Researcher: The target is ketohydroxyglutarate aldolase from Actinomycetes: MTEPVTVTVDDDGLARLPEVVAALEAAGMRVERVLAAIGAVTGTAAPDAIGDLRAVAGVDGVEPASAPFRLPPPDSDVQ

The starting antibody Fv, numbered sequentially along each chain, is: VH: QVKLVQSGAEVKKPGASVKVSCKASGYSFLLDWIAWVRQAPGQGLEWIGEILPVIGRTNYAQKFQGRATMTADTSTSTVYMELSSLRSEDTAVYYCARDNNWMSGLSVWGQGTTVTVSS VL: DIQMTQSPSSLSASVGDRVTITCQASQDDDGVLNWYQQKPGKAPKLLIYYADNLASGVPSRFSGSGSGTDYTFTISSLQPEDIATYYCQQRQGFTWTFGGGTKVEIK

Backbone model:
């Protein structure tokens, strides 16, 4: 059983975002979106994977997401 | 400038496979999904699937599960879509498109690749 | 997968007319619905994302609205260059579905 999660990255993680995304996938996250402008990665994970996600180098936090994002995007489509 | 450039037209017989390439430039290739969409002559748009190049994760429409295979070559910033067991109904223009993470929309499209399946 | 009902399948209108196209989704996706324009022989072009946001460079006569399962696309004053087929697109989970398209012609 998987749940929506949002992963936030610290400054070091943002500088190495491709590596962080790969590590999150390996730790059991199914990645949906990579929101570099706000330092977030969204997707789904089993509850028992949350600890492993938090342990990924460059991760600042892992929180359950209760609803899909409806954030207004930045004006630029370059990330 | 974000740009997607696809391989040239293909003519195939029923039962064969086709592999279409899509080379990306002008953006961080690794972190945006690349979608594949096709359009048969006179018909609407049909989403096939998408791939996230950094990890090779794919999502396929149910109709194409088992027949479509998407891969990425990160060293050349190129994604590939292979469709197996071709039928005449697979005759279409095949597009790749960048699925912008923030917009969640297909913001940049390749020029299209015509695949013709005929006996 | 999401089923999308797009209406009408075609329409004919005069320059200056207001044109309205609707999409109805089989499931609520909280506003992840896009609109595309496709001219003959060309790749589609993203016009509207997240139901009501104009993509860069898109004229203000184009707009979108709606939420839940019911979405509307409007051209406030149809221009000759707006002859095209228009498609909605909705996401559910990790897959996407296009509507059947609406061909817009000038009388």
């Amino acid at each position: 059983m998987t749940e929506p999660v949002t992963v936030t990255v610290d400054d070091d993680g943002l500088a190495r975002l491709p590596e962080v995304v790969a590590a999150l996938e390996a730790a059991g996250m199914r990645v949906e979106r990579v929101l570099a402008a706000i330092g977030a990665v969204t997707g789904t994970a089993a509850p028992d994977a949350i600890g492993d996600l938090r342990a990924v180098a460059g991760v600042d936090g892992v929180e359950p997401a209760s609803a899909p994002f409806r954030l207004p995007p930045p004006d630029s489509d370059v990330q | 400038q974000v740009k997607l450039v696809q391989s040239g037209a293909e003519v195939k017989k029923p039962g064969a496979s086709v592999k279409v390439s899509c080379k990306a430039s002008g953006y961080s290739f690794l972190l945006d999904w690349i979608a594949w969409v096709r359009q048969a002559p006179g018909q609407g748009l049909e989403w096939i699937g998408e791939i996230l190049p950094v990890i090779g994760r794919t999502n396929y429409a149910q109709k194409f599960q088992g027949r479509a295979t998407m891969t990425a070559d990160t060293s050349t910033s190129t994604v590939y879509m292979e469709l197996s067991s071709l039928r005449s109904e697979d005759t279409a223009v095949y597009y790749c498109a960048r699925d912008n993470n923030w917009m969640s929309g297909l913001s940049v499209w390749g020029q299209g690749t015509t695949v013709t399946v005929s006996s | 997968d999401i089923q999308m009902t797009q209406s009408p399948s075609s329409l004919s209108a005069s320059v200056g007319d207001r044109v309205t196209i609707t999409c109805q989704a089989s499931q609520d996706d909280d506003g992840v619905l896009n609109w595309y324009q496709q001219k003959p022989g060309k790749a589609p072009k993203l016009l509207i994302y997240y139901a009501d946001n104009l993509a860069s460079g898109v004229p203000s006569r184009f707009s979108g609205s709606g939420s839940g399962t019911d979405y509307t696309f409007t051209i406030s004053s149809l221009q000759p260059e707006d002859i095209a087929t228009y498609y909605c697109q909705q996401r559910q989970g990790f897959t996407w579905t296009f509507g059947g398209g609406t061909k817009v012609e000038i009388k």

Modeller: Every structure and binding outcome here is computed, not measured.

Researcher: What does VH I55T, in CDR-H2, do?

Modeller: It ranks far worse than the starting design, our reference. VH Ile55 rests against Ala22 and Glu25 on a target helix, and with the smaller, more polar threonine the complex cannot be placed reliably. Lost nonpolar contact may contribute in this background.

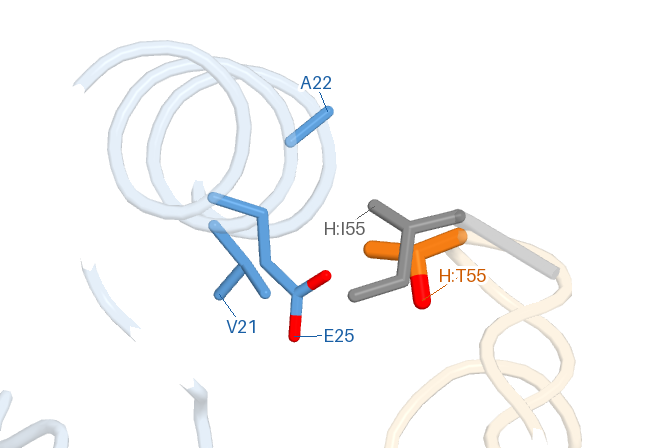
VH I55T near target Val21, Ala22 and Glu25, with the old side chain gray, the new one orange and target residues blue. These views use one predicted model apiece and draw its polar contacts as dashes; a bond that most other predictions lack is treated as absent in the text.

Researcher: And its neighbour, VH V54I?

Modeller: The predicted effect is negative. Isoleucine touches target Pro18 as valine does, and VH Ile55 gains target Val21. But VH Leu30 and Leu31 both lose that proline, and the latter also loses target Leu17. The extra carbon may crowd CDR-H1 off the helix.

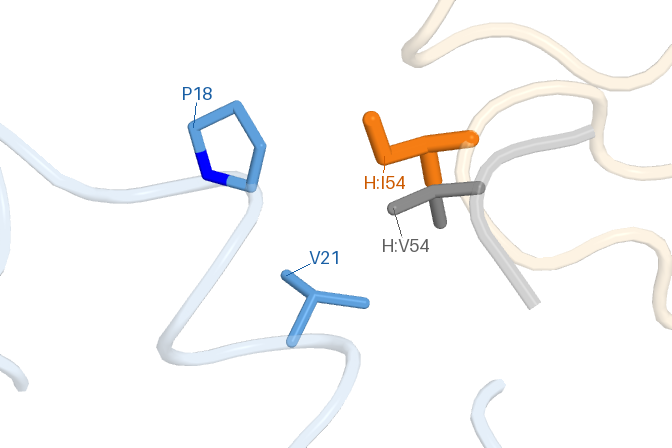
VH V54I with target Pro18 and Val21.

Researcher: What about VH I55N?

Modeller: It is much less likely to bind, by the model. No trustworthy pose emerges, so I can only infer that an amide is a poor substitute for isoleucine against target Ala22 and Glu25.

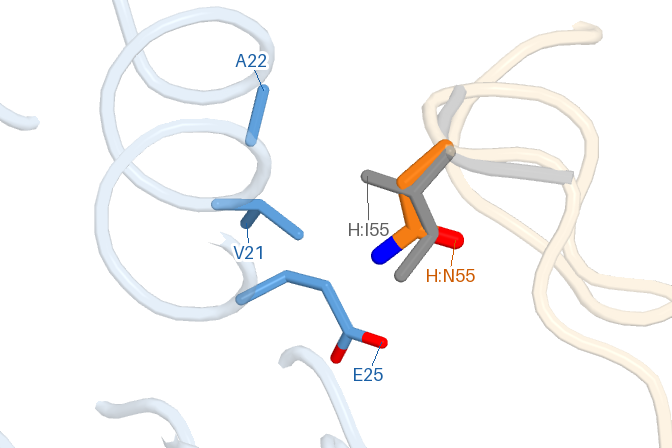
VH I55N laid onto the reference pose, with target Val21, Ala22 and Glu25.

Researcher: How does VH L52Y, also in CDR-H2, fare?

Modeller: It underperforms badly in silico. VH Leu52 sits against Val31 on a target strand, while the tyrosine variant has no dependable placement. A large ring with a hydroxyl probably fits this nonpolar spot poorly.

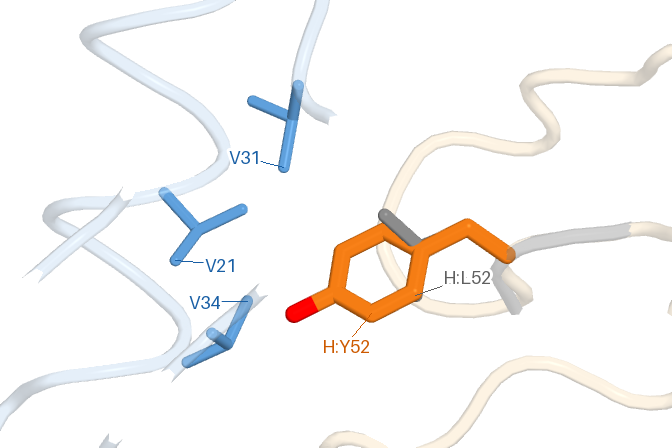
VH L52Y laid onto the reference pose, with target Val21, Val31 and Val34.

Researcher: Take VH L31I/VL Y50W, in CDR-H1 and CDR-L2.

Modeller: The pair is inferior by the score. VH Leu31 spans target Leu17, Pro18, Val21 and Val34, whereas isoleucine keeps only Pro18 and Val34. VL Trp50 gives up the tyrosine's hydrogen bond to target Arg33 and lies along target Pro68, Phe69 and Arg70, with a backbone hydrogen bond to the last. Either swap could be responsible.

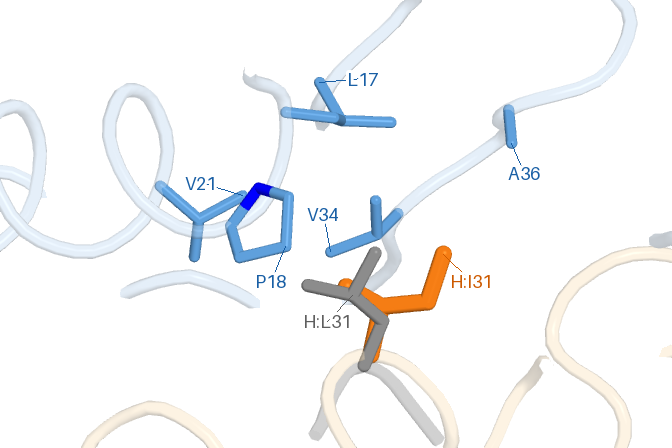
VH L31I with target Leu17, Pro18, Val21, Val34 and Ala36.

Researcher: What happens with VH W102D, in CDR-H3?

Modeller: It ranks about the same, so the reference stands. Tryptophan covers target Leu35, Ile38 and Leu71 through Pro74, and hydrogen-bonds to the Pro72 backbone. Aspartate merely grazes target Ala37 and Leu71. The contacts don't explain why losing so much costs so little.

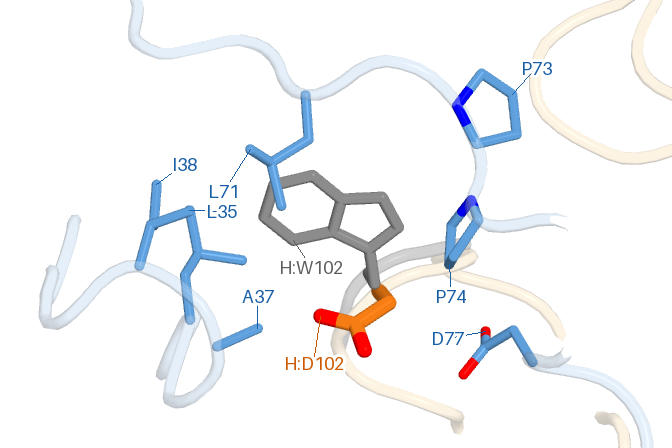
VH W102D with target Leu35, Ala37, Ile38, Leu71, Pro73, Pro74 and Asp77.

Researcher: And VH N100A, in the same loop?

Modeller: The predicted effect is strongly negative, and the pose becomes uncertain. VH Asn100 only brushes target Asp77, which hardly accounts for that. The asparagine may instead support the shape of CDR-H3.

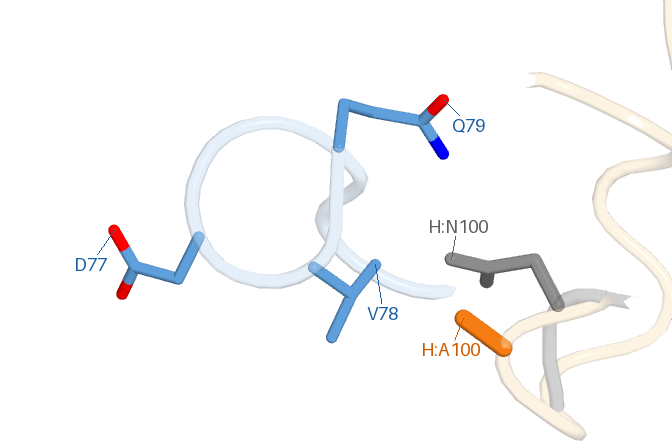
VH N100A with target Asp77, Val78 and Gln79.

Researcher: What does VL R91Y, in CDR-L3, give?

Modeller: It is more likely to bind, by the model, and becomes the reference. VL Arg91 forms a salt bridge with target Glu32 but also sits near the positive target Arg33. Tyrosine hydrogen-bonds to the glutamate without carrying a charge, which plausibly relieves repulsion. VH Trp33, VH Ile55 and VL Tyr50 also pick up contact with target Glu32, Val21 and Arg70, respectively.

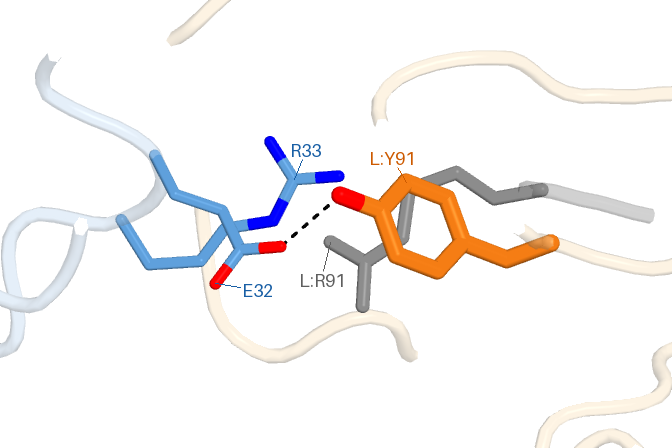
VL R91Y with target Glu32 and Arg33.

Researcher: On that background, how is VH N101S, in CDR-H3?

Modeller: The predicted effect is neutral, and the swap is not kept. Asparagine leans on target Val34, while serine hydrogen-bonds to its backbone. Either small polar side chain seems able to sit beside this strand.

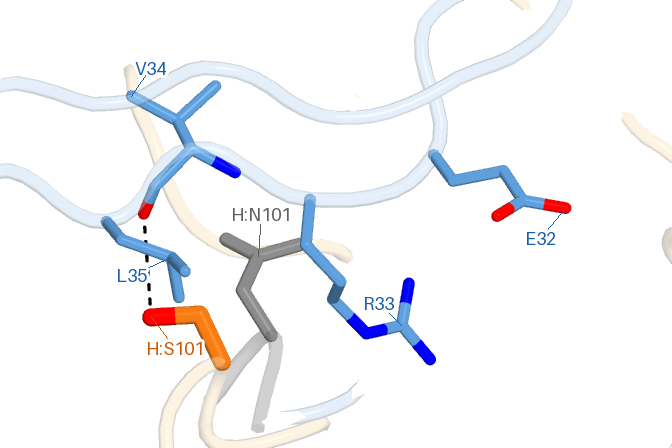
VH N101S with target Glu32, Arg33, Val34 and Leu35.

Researcher: What about VH L30A/I55M, in CDR-H1 and CDR-H2?

Modeller: Together they rank far worse. In the reference, VH Leu30 touches target Pro18, and VH Ile55 reaches target Val21, Ala22, Glu25 and Val31. The variant yields no credible pose. Shortening one side chain and making the other more flexible may loosen the hold on the helix, but their effects can't be separated.

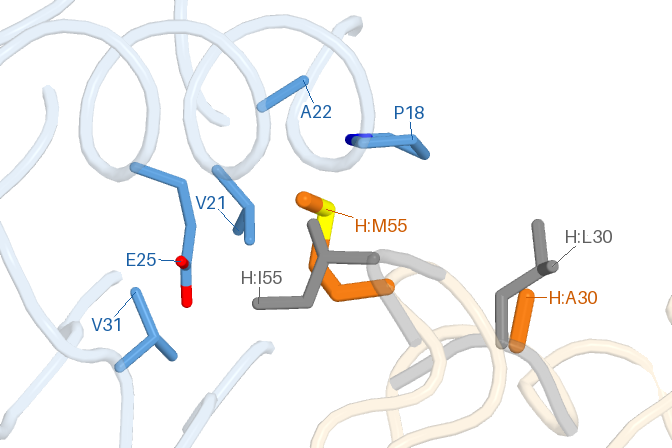
VH L30A/I55M with target Pro18, Val21, Ala22, Glu25 and Val31.

Researcher: And VH N100L?

Modeller: It is far inferior by the score. Asparagine here just skims target Pro73, and leucine makes no lasting contact. The pose shifts: VH Asp99 loses its salt bridge to target Arg33, VH Asn101 leaves target Val34, and VH Trp102 trades target Pro73 for Arg33. As with alanine, I suspect the loop depends on the asparagine to hold its neighbours in place.

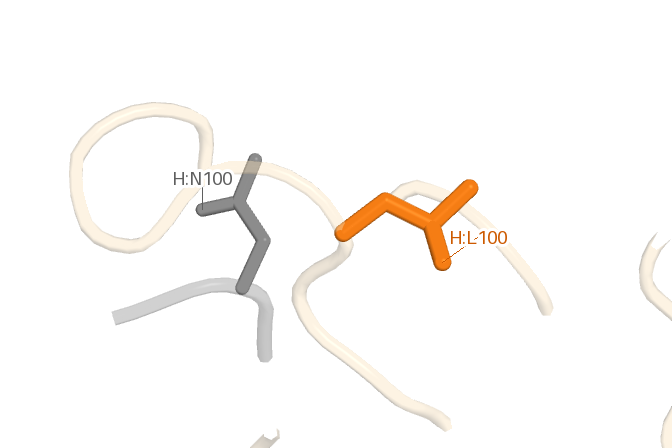
VH N100L, with the old binder laid onto the new pose and no target residue close enough to draw.

Researcher: How does VH S104P, further along CDR-H3, do?

Modeller: It outperforms the reference in silico and replaces it. Serine touches target Pro73, whereas proline lies against target Arg33, and the VH Asn100 backbone gains a hydrogen bond to that arginine. Proline restricts backbone motion, so it may steady the loop in a suitable shape.

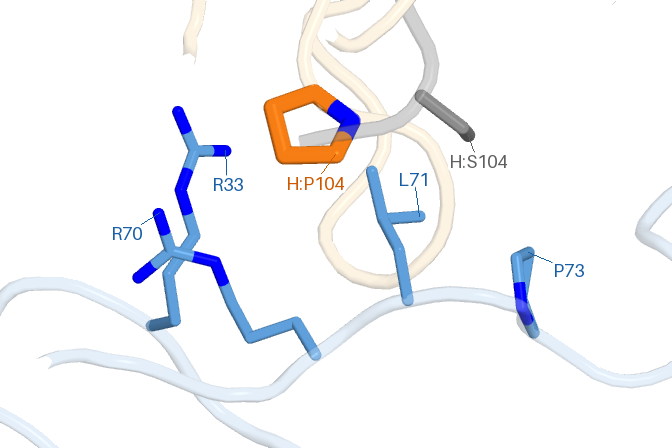
VH S104P with target Arg33, Arg70, Leu71 and Pro73.

Researcher: What comes of VH D32E/I55T, in CDR-H1 and CDR-H2?

Modeller: The predicted effect is positive, and both swaps join the reference. Neither acid at VH position 32 holds a steady target contact. VH Thr55 keeps target Glu25 but gives up the isoleucine's Val21 and Ala22, while VH Val54 takes over the valine. VH Asn101 loses target Arg33, and VH Trp102 loses target Pro73. These contacts don't explain the gain. Threonine alone was very costly in the starting design, so its effect appears to depend on the accompanying swap, the earlier ones, or both.

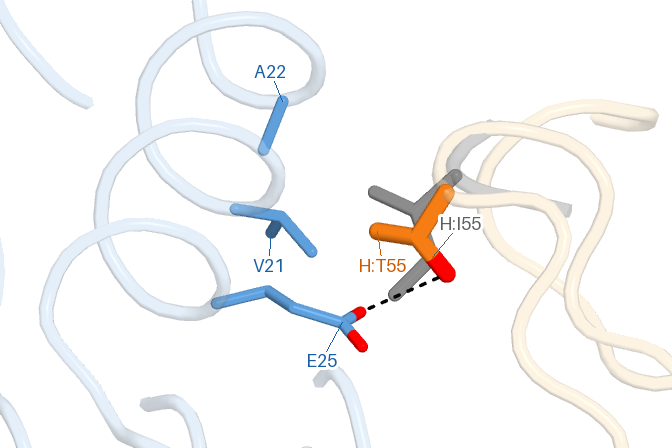
VH I55T with target Val21, Ala22 and Glu25.

Researcher: And VH E32P/W102F?

Modeller: That pair ranks worse. VH position 32 still has no steady partner. Tryptophan reaches target Leu35, Ala37, Ile38, Leu71 and Pro74, but phenylalanine keeps only Ala37. The pose moves, pulling VH Asn101 from target Val34 and VH Pro104 from target Arg33. Since aspartate could replace the tryptophan earlier, I suspect the new proline distorts CDR-H1, though this step doesn't isolate it.

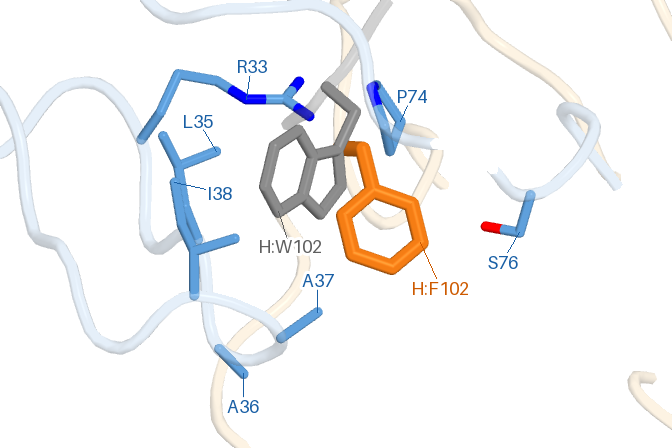
VH W102F with target Arg33, Leu35, Ala36, Ala37, Ile38, Pro74 and Ser76.

Researcher: What does VH L52F do?

Modeller: It is less likely to bind, by the model. Phenylalanine keeps the leucine's contact with target Val31 and adds target Val21, but VH Val54 loses that same Val21 and VL Phe94 loses target Thr44. VH Arg57 gains target Arg30. Taken with the tyrosine result, this suggests a ring here crowds its neighbours.

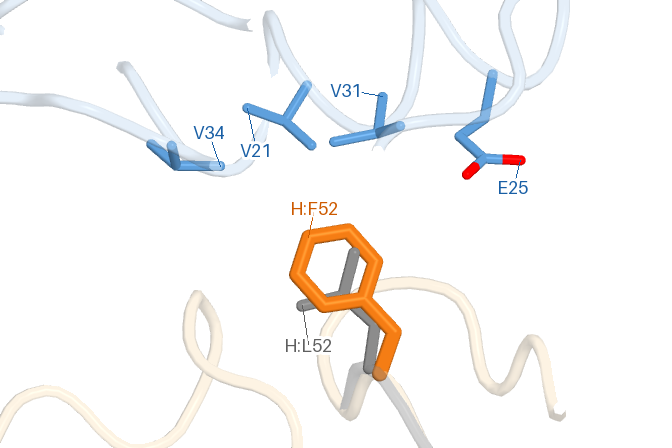
VH L52F with target Val21, Glu25, Val31 and Val34.

Researcher: How about VH N101R?

Modeller: It underperforms by a wide margin in silico. Asparagine touches target Val34 and hydrogen-bonds to its backbone. Arginine bonds to the target Val31 backbone, rests on target Glu32 and pairs backbone to backbone with target Val34, but all in a different pose. A long, positive side chain beside target Arg33 may not fit the arrangement that asparagine and serine allow.

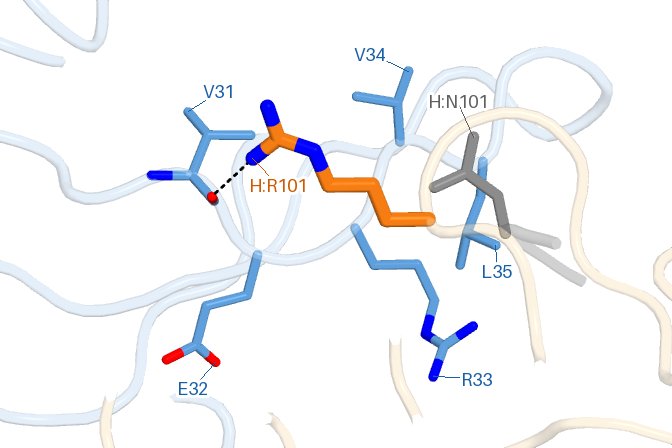
VH N101R with target Val31, Glu32, Arg33, Val34 and Leu35.

Researcher: And VH W102E?

Modeller: It is level by the score, so tryptophan stays. Glutamate exchanges the ring's broad nonpolar contact for a hydrogen bond to the target Ala37 backbone, and VL Tyr50 gains target Leu71. Like aspartate, it suggests that the large footprint adds less than its size implies.

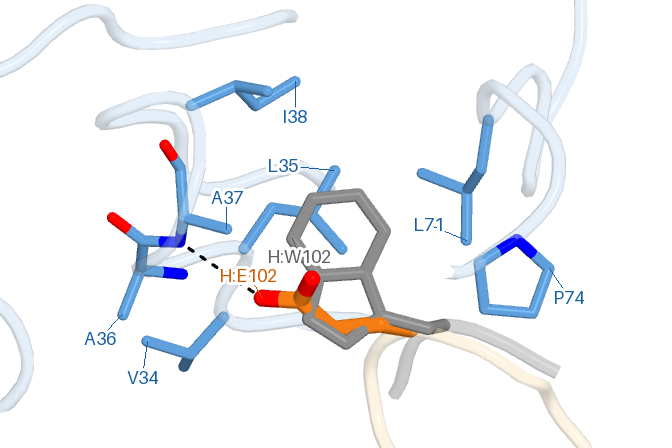
VH W102E with target Val34, Leu35, Ala36, Ala37, Ile38, Leu71 and Pro74.

Researcher: Which design is best overall?

Modeller: The one carrying VH D32E/I55T/S104P and VL R91Y. It ranks far better than the start and has a confidently predicted interface: VH: QVKLVQSGAEVKKPGASVKVSCKASGYSFLLEWIAWVRQAPGQGLEWIGEILPVTGRTNYAQKFQGRATMTADTSTSTVYMELSSLRSEDTAVYYCARDNNWMPGLSVWGQGTTVTVSS VL: DIQMTQSPSSLSASVGDRVTITCQASQDDDGVLNWYQQKPGKAPKLLIYYADNLASGVPSRFSGSGSGTDYTFTISSLQPEDIATYYCQQYQGFTWTFGGGTKVEIK

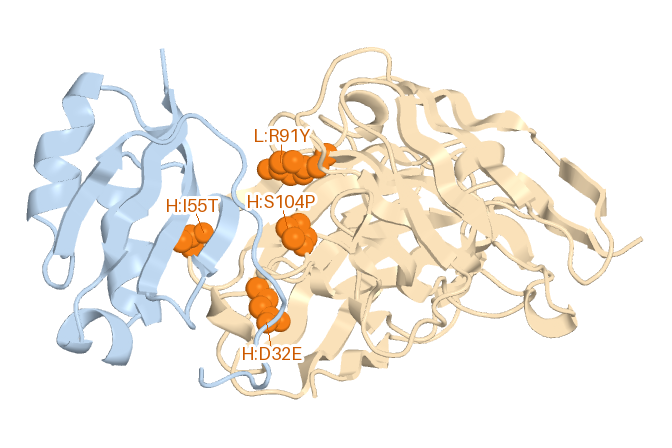
The whole final complex, with the target pale blue, the binder pale orange and side chains that differ from the start as orange spheres.

Researcher: What does this target want from a binder?

Modeller: The predictions favor compact aliphatic side chains against the target's nonpolar patch of Leu17, Pro18, Val21, Val31 and Val34. VH Leu30, Leu31, Leu52 and Val54 supply them, and extra bulk at VH 52 or 54 is best avoided. VH Thr55 and Arg57 meet target Glu25, the arginine through a salt bridge, but position 55 is sensitive and threonine is favored only in the later combination.

At target Glu32 and Arg33, they favor a neutral hydrogen-bond donor, VL Tyr91, over arginine, with VH Asp99 supplying the negative charge and VH Pro104 lying against the target arginine. VH Trp33 bonds to the target Glu32 backbone, VH Asn59 and VL Phe94 engage target Arg30, and VL Tyr50 and Asp52 meet target Arg70.

In CDR-H3, they favor asparagine over alanine or leucine at VH 100, despite its slight side-chain contact, and a small polar residue over arginine at VH 101. VH 102 accepts tryptophan or either acid about equally, so the size of a residue's footprint is a poor guide to its predicted importance.